The target is a methyltransferase, or possibly one domain of it: MTDGLDLGRAATVVELGPGTGAITEAILPLLAPGARLIAVEVNPVLATRLAQRYRDGRVEVVHGSAADLPDLVPHPVDTVVSGLPWTVMPAALQRQILDAVVAVLGPGGRFSTFAYAHAGWTPPANRFVAELSARFSTVERGRTVWANLPPAYVRRAFEPRVPAQAPS

The starting design is a minibinder of 67 residues: NPSPEELEEAIDLMIQEIVYQFGGDREEIARRVRRAFREAGPTSEYEQYSLFMELMNEFAEEDAAAQ

Structure prediction before any mutation:
């Protein structure tokens, strides 16, 4: 998950859809001292549980939609990590969230998302990759973690594309 | 609106997400998810996703109660 994210240098990391906190626990030991981890969770039960687990302030938990990310977190941020279930989302929601991610990343910002190996050939997964490539200059697939059940991999994206200013 | 085949694929992915997050008996989770979709009959992607979010909340509440 964290390979290639350079978390030891990031001042602010945003996690989307932490769920029960598995990715959150993997991120924490890699953060620089004083770095911020902001976890955005739309499910109110999960957000409450995460806030309770991290009440000592190691993780700032925000109950909200990733589509509203520019209103929920300070920006620019250095890294966004996602555990969101992209393949079960409506296409418009996928696009809204990716636009929000690009809006909060700085020019050298990095995006990483968890994905199951078996879902990577489905039409929703192919659509997600296309939308990701439209927004980032470099998109790559990390190694599949076969010990995970089911097997999973990380997809990484770099160099957010700058939106063109259109004359009107 | 998704075809019946697209809906079945979406339901399978939703079941997988629930199992990933909370564990438990995959077949029992699948039966619960499929029953909820049959009973509610959502017809649009947004209705289907809304039902998925309701199911996630139910499983999250059960998981919290088991702590």
């Amino acid at each position: 998950m964290t390979d290639g994210l350079d978390l030891g240098r990031a001042a602010t990391v945003v996690e989307l859809g932490p769920g029960t906190g598995a990715i959150t626990e993997a991120i924490l030991p890699l953060l620089a001292p004083g770095a911020r981890l902001i976890a955005v969770e739309v499910n109110p039960v999960l957000a409450t549980r995460l806030a309770q687990r991290y009440r000592d302030g190691r993780v700032e938990v925000v109950h909200g939609s990733a589509a509203d990310l520019p209103d929920l977190v300070p920006h620019p941020v250095d890294t966004v990590v996602s555990g969101l279930p992209w393949t079960v989302m409506p296409a418009a929601l996928q696009r809204q969230i990716l636009d929000a991610v690009v809006a909060v990343l700085g020019p050298g910002g990095r995006f990483s998302t968890f994905a199951y190996a078996h879902a990577g050939w489905t039409p929703p997964a192919n659509r997600f990759v296309a939308e990701l490539s439209a927004r980032f200059s470099t998109v790559e697939r990390g190694r599949t973690v076969w010990a995970n059940l089911p097997p999973a991999y990380v997809r990484r994206a770099f160099e957010p594309r700058v939106p063109a200013q259109a004359p009107s | 609106n998704p075809s019946p085949e697209e809906l079945e694929e979406a339901i399978d992915l939703m079941i997988q997400e629930i199992v990933y997050q909370f564990g438990g008996d995959r077949e029992e989770i699948a039966r619960r998810v499929r029953r909820a979709f049959r009973e509610a009959g959502p017809t649009s992607e947004y209705e289907q996703y809304s039902l998925f979010m309701e199911l996630m909340n139910e499983f999250a509440e059960e998981d919290a109660a088991a702590q």

The binder meets the site with its first and third helices. From the first, Leu13, Met14 and Glu17 lie against target Thr87, Val88 and Pro85, while Gln16 and Tyr20 face a patch formed by target Tyr116, His118 and Pro150. Binder Gln21 hydrogen-bonds to target Thr20. From the third helix, Glu45, Tyr46, Tyr49 and Phe52 cover the largely nonpolar stretch from target Val88 to Leu93, and Ala60, Asp63 and Ala64 meet a target helix bearing Val45, Leu46 and Arg49.

All structures and effects on binding here are computed estimates, not measurements. Each variant is compared with the baseline, the best design so far, which is initially the starting sequence.

Phe52Leu with Asn57Val, both in the third helix, greatly weakens predicted binding. In the baseline, Phe52 rests on target Val88 and Asn57 grazes target Asn43, Pro44 and Val45. The variant cannot be placed reliably on the target, so its contacts are unknown. Losing an aromatic ring may loosen the packing, and β-branched valine is a mediocre helix former, but neither substitution can be singled out.

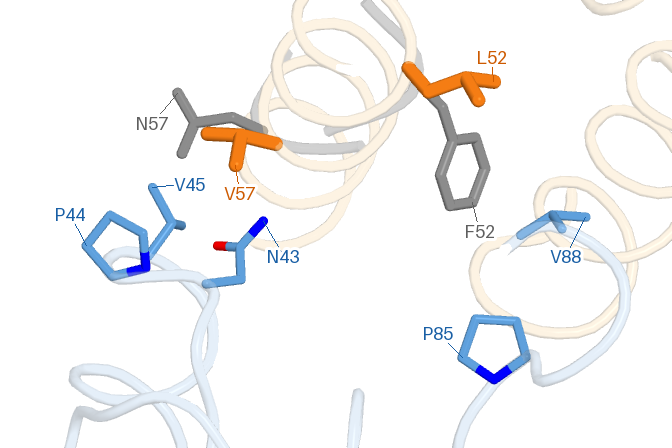
Phe52Leu and Asn57Val laid onto the baseline pose, with old side chains gray, new ones orange, and target residues, including Asn43, Val45 and Val88, blue. In every panel, a dashed line is a polar contact in that particular model; only those that persist from model to model count as bonds in the text.

If Glu45Asp and Glu61Asn were made, binding would be expected to weaken. At opposite ends of the third helix, position 45 still lies against target Pro90 and position 61 still brushes target Val45. The contacts do not explain the loss, though both new residues favor a helix less than glutamate does.

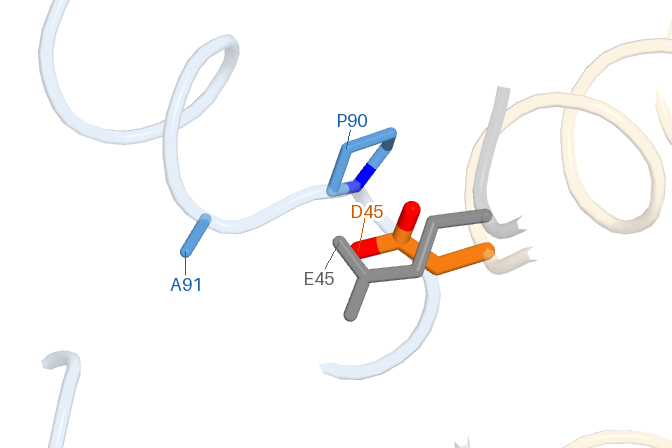
Glu45Asp beside target Pro90 and Ala91.

Ala10Phe with Gln16Asp is predicted to leave affinity about where it is. In the first helix, Ala10 only skims target Val88, whereas the larger phenylalanine reaches target Pro124. Asp16 exchanges glutamine's packing against target Tyr116, His118 and Pro150 for a hydrogen bond to that histidine. Gains and losses may cancel, and the baseline stays as it is.

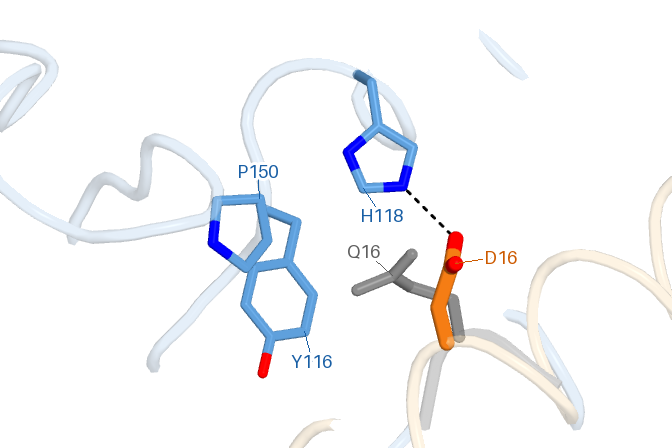
Gln16Asp with target Tyr116, His118 and Pro150.

The variant carrying Tyr20Asp and Glu61Asp is predicted to bind more weakly than the baseline. Asp20 still meets target Tyr116 and Asp61 remains at the edge of target Val45, but binder Gln16 loses its packing against target Tyr116 and Pro150. A short carboxylate may be a poor replacement for a broad ring beside this aromatic patch.

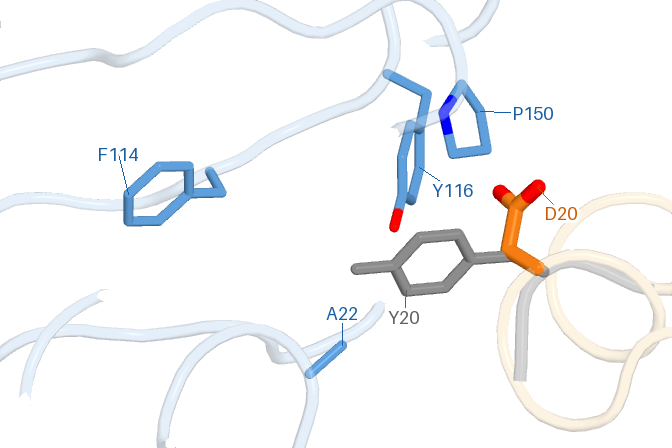
Tyr20Asp near target Phe114, Tyr116 and Pro150.

Tyr20Glu with Phe52Arg sharply weakens modelled binding. The original rings lie against target Tyr116 and Val88, respectively, and no dependable arrangement of the complex emerges once both become charged side chains. Arginine seems ill suited to a nonpolar valine surface, although the substitution at position 20 may share the blame.

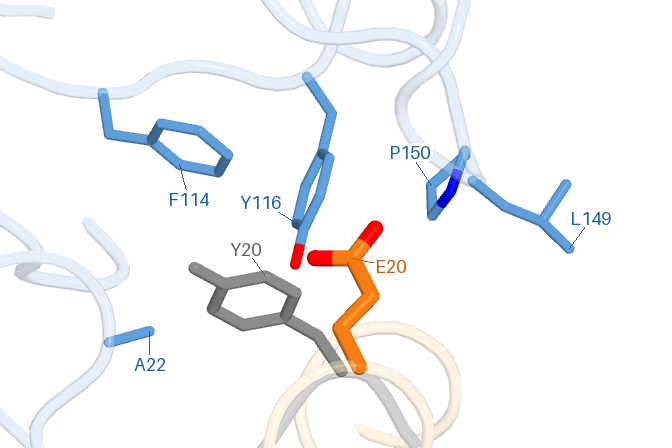
Tyr20Glu laid onto the baseline pose, near target Phe114, Tyr116 and Pro150.

With Gln16Pro and Glu61Asp, binding would be expected to suffer. Pro16 keeps contact with target His118 but gives up target Tyr116 and Pro150, while position 61 stays marginal to target Val45. Proline also lacks the backbone amide hydrogen that a helix uses, so it may distort the first helix as well as cover less of the target.

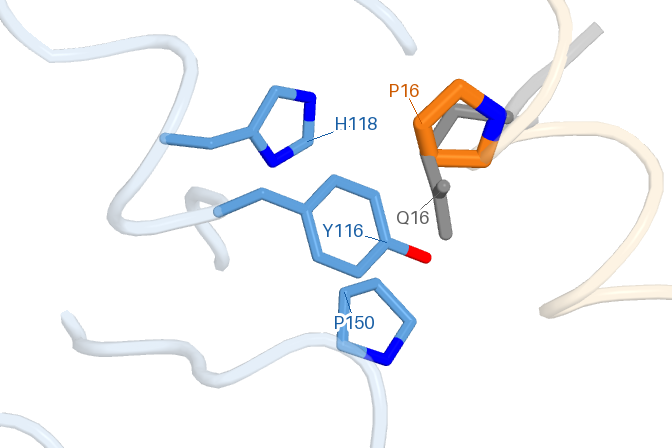
Gln16Pro facing target Tyr116, His118 and Pro150.

Glu17Asp with Glu61Pro is predicted to reduce affinity severely. Baseline Glu17 leans on target Pro85 and Glu61 just reaches target Val45, but the variant's placement is too uncertain to read. Aspartate may be too short to keep the first contact, and proline may disrupt the end of the third helix.

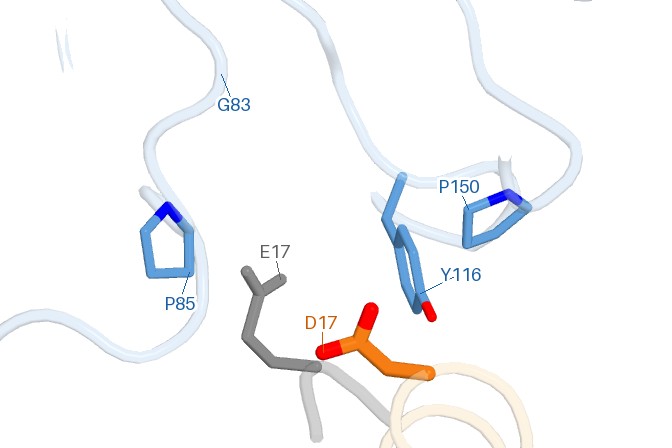
Glu17Asp with target Gly83, Pro85 and Tyr116.

The Glu17Gln and Tyr46Leu variant is predicted to show weaker binding than the baseline. Gln17 preserves the contact with target Pro85, but Leu46 hardly reaches target Pro90, on which the tyrosine rests. Either the thinner packing there or the missing charge at position 17 could be responsible.

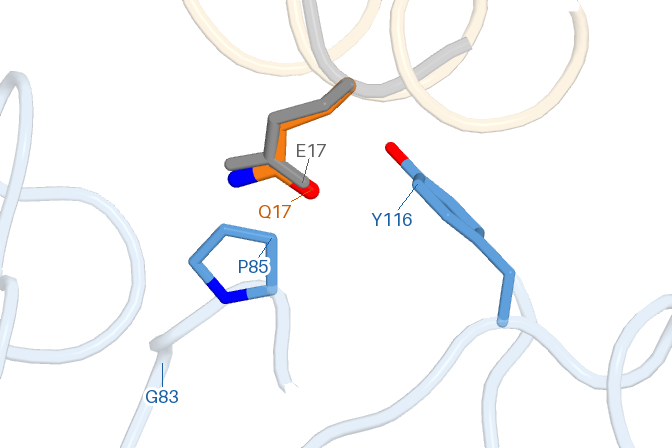
Glu17Gln beside target Gly83, Pro85 and Tyr116.

Met53Arg with Ala64Gln, both in the third helix, weakens predicted binding. Position 53 only grazes target Val42 with either side chain, so the added charge finds no evident partner. Ala64 sits against target Arg49, whereas Gln64 makes just glancing contact with that arginine and target Val45. A longer side chain does not necessarily pack more closely.

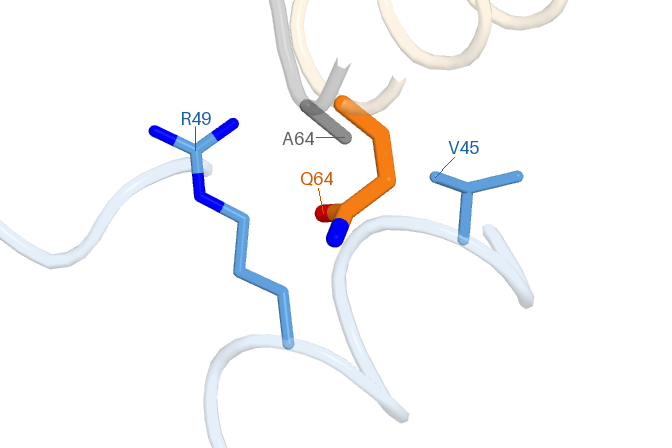
Ala64Gln near target Val45 and Arg49.

If Glu9Ser and Tyr20Arg were made, binding would be expected to improve. Position 9 has no lasting target contact before or after. Arg20 keeps the tyrosine's packing against target Tyr116, adds a hydrogen bond to it and reaches target Pro150, although binder Gln16 lets go of target Tyr116. Arginine combines a long aliphatic stem with a hydrogen-bonding tip, which plausibly suits a partner that is both aromatic and polar. The contacts point to position 20, but the gain belongs to the pair, and both substitutions enter the baseline.

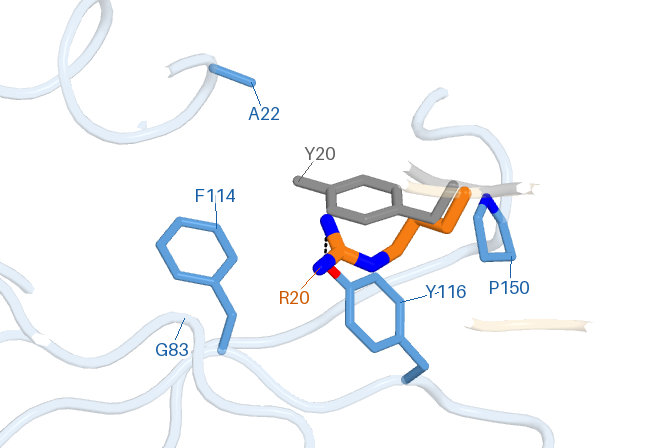
Tyr20Arg among target Gly83, Phe114, Tyr116 and Pro150.

Compared with this new baseline, Glu45Phe with Asn57Asp is predicted to reduce affinity greatly. Glu45 lies against target Pro90, and Asn57 skims target Asn43, Pro44 and Val45. The variant trades an acid for a bulky ring at one site and adds a charge at the other. It has no trustworthy bound position, so the cause remains open.

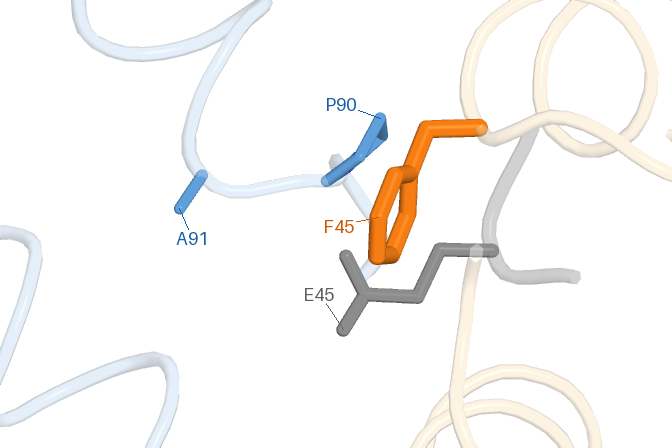
Glu45Phe beside target Pro90 and Ala91.

The Gln21Ser and Glu61Leu variant is expected to bind far more weakly. Gln21 fits against target Gly19 and Thr20 and hydrogen-bonds to the threonine's backbone and side chain. Serine scarcely reaches this loop, and neighboring binder Phe22 also loses target Thr20. Glu61 rests on target Val45 in the current baseline, but Leu61 makes no stable contact. Polarity at position 21 seems insufficient without the length to deliver it.

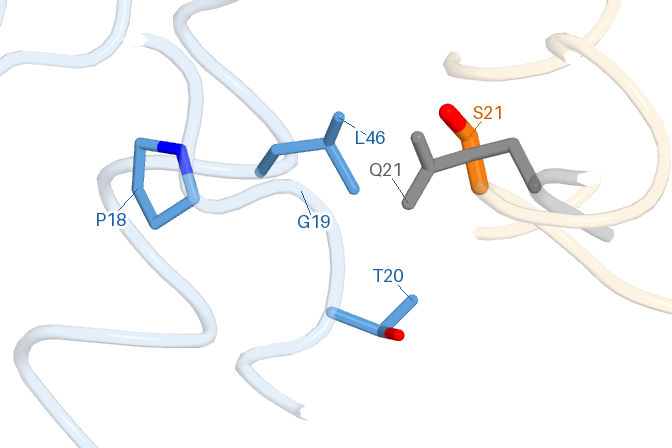
Gln21Ser with target Pro18, Gly19, Thr20 and Leu46.

Met56Tyr with Asn57Gln weakens computed binding. Both original residues sit at the fringe of the interface, near target Asn43. Tyr56 now lies against target Leu46 and Gln57 hydrogen-bonds to target Asn43. These apparently useful contacts do not account for the result, a reminder that a new interaction need not be a net gain.

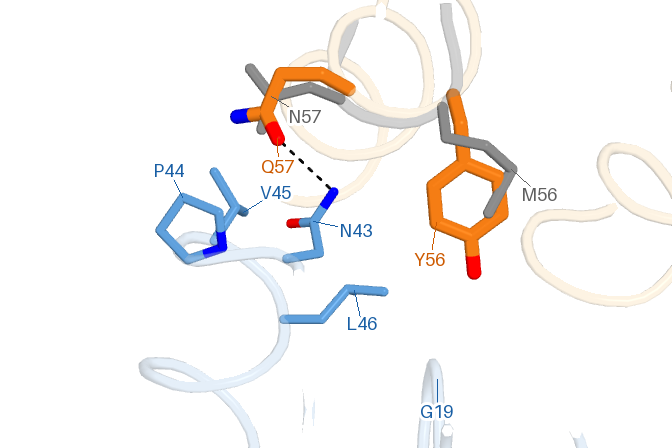
Met56Tyr and Asn57Gln near target Asn43, Pro44, Val45 and Leu46.

Making Arg20Asn and Ala64Tyr would be expected to compromise binding. Asn20 retains packing and a hydrogen bond with target Tyr116 but falls short of target Pro150, and binder Gln16 loses a hydrogen bond to target His118. Tyr64 stays against target Arg49 and gains a hydrogen bond to target Gln52. Arginine's reach or charge may matter beyond its hydrogen bonding, though bulk at position 64 could also carry a cost.

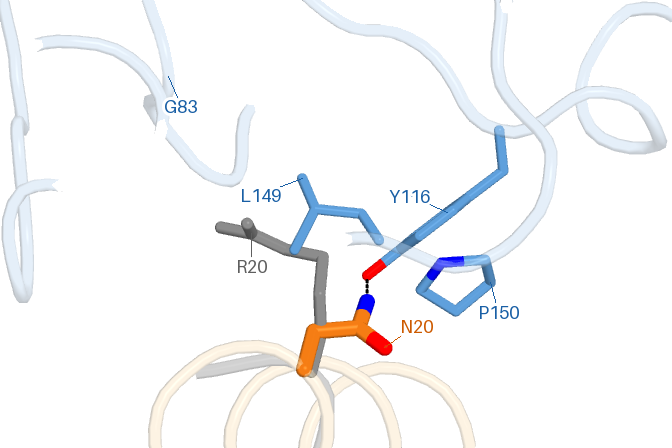
Arg20Asn with target Gly83, Tyr116 and Pro150.

Glu17Gln with Gln21Met is predicted to lower affinity by a wide margin. Met21 touches target Gly19 but cannot reproduce glutamine's hydrogen bonds to target Thr20. Gln17 loosens from target Pro85, and binder Glu61 from target Val45. New contacts, from binder Leu13 to target Val88 and from binder Glu45 to the backbone of target Ala91, do not compensate. Together with the serine variant, this suggests that position 21 needs both length and a polar tip, although neither variant changes it alone.

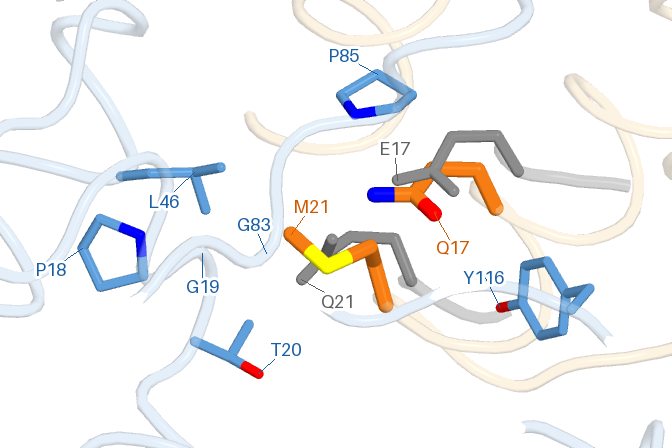
Gln21Met and Glu17Gln with target Gly19, Thr20, Pro85 and Tyr116.

The Gln16Tyr and Ala60Leu variant is expected to bind much more weakly than the baseline. Tyr16 spreads over target Tyr116, His118 and Pro150 but forfeits the hydrogen bond to the histidine. Leu60 meets target Val45 and Leu46, as alanine does. Elsewhere, binder Leu13 gains contacts, while Glu17, Arg20 and Phe22 lose their packing against target Pro85, Tyr116 and Leu46, respectively. Such scattered changes suggest that the added bulk shifts how the binder sits.

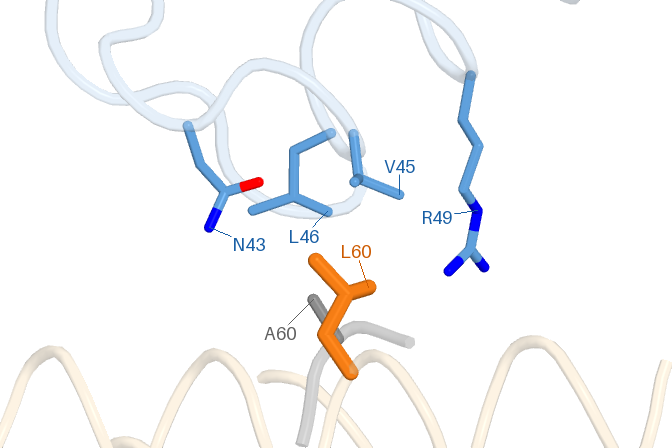
Ala60Leu facing target Asn43, Val45, Leu46 and Arg49.

Met14Ala with Tyr46Glu improves predicted binding. Ala14 largely gives up methionine's contact with target Val88, while Glu46 settles against target Pro90, which Tyr46 only brushes in the current baseline. Binder Leu13 gains packing against target Thr87, binder Phe52 reaches target Pro85, and binder Glu45 hydrogen-bonds to the backbone of target Ala91. Trimming large side chains may let both helices seat better around this stretch. The individual contributions are unresolved, and both substitutions are carried forward.

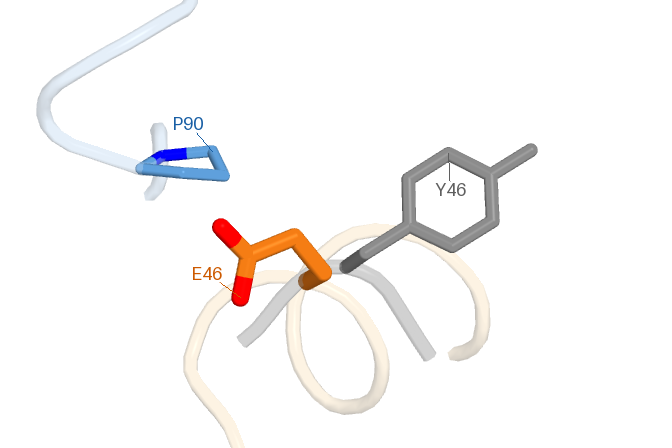
Tyr46Glu beside target Pro90.

If Glu17Leu and Tyr49Trp were made, binding would be expected to suffer badly. Leu17 keeps target Pro85 and adds target Tyr116. Trp49 keeps the tyrosine's contacts with target Val88, Met89, Pro90 and Leu93 and adds target Pro85. However, binder Leu13 moves from target Thr87 to Val88, binder Gln16 loses its packing against target His118, and binder Glu6 picks up target Pro123 and Pro124. The extra nonpolar contact may come at the price of displacing the first helix.

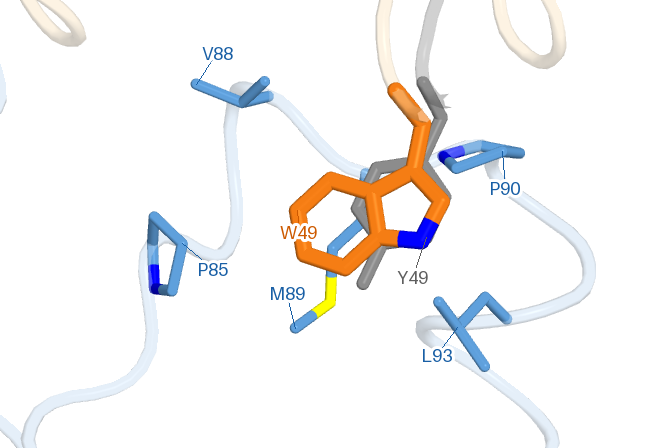
Tyr49Trp among target Pro85, Val88, Met89, Pro90 and Leu93.

The best design overall carries Glu9Ser, Met14Ala, Tyr20Arg and Tyr46Glu. Its interface is modelled with confidence, and it is predicted to bind far better than the starting design.

Its sequence is: NPSPEELESAIDLAIQEIVRQFGGDREEIARRVRRAFREAGPTSEEEQYSLFMELMNEFAEEDAAAQ

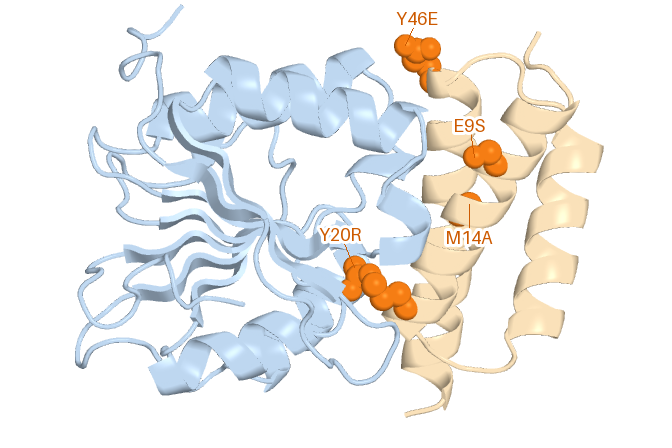
The final complex, with the target pale blue, the binder pale orange and the side chains that differ from the start as orange spheres.

On the binder's first helix, the predictions favor long polar side chains that can both pack and hydrogen-bond. Gln21 engages target Gly19 and Thr20, and Arg20 bonds to target Tyr116 and, in the final complex, to the backbone of target Gly83. Around them, binder Gln16 and Glu17 rest on target His118 and Pro85. Nonpolar support comes from Leu13, against target Thr87, Ala119 and Thr122, and from Phe22, against target Thr20 and Leu46.

On the third helix, they favor the aromatic Tyr49 and Phe52 over the target's nonpolar surface around Val88, and glutamates at positions 45 and 46 beside target Pro90. Binder Glu45 also bonds to the backbone of target Ala91 and forms a salt bridge with target Arg127, while binder Asp63 pairs with target Arg49. Small alanines appear to suit binder positions 14, 60 and 64.

Because the substitutions come in pairs, the cautions for single positions are inferences. The predictions argue against putting proline in these helices, shortening Glu17 or Glu45, replacing Gln21 or Asn57, placing an acid at position 20 and removing the ring of Phe52. They also discourage adding bulk merely to gain contacts, since a larger side chain can look better locally while the rest of the binder fits less well.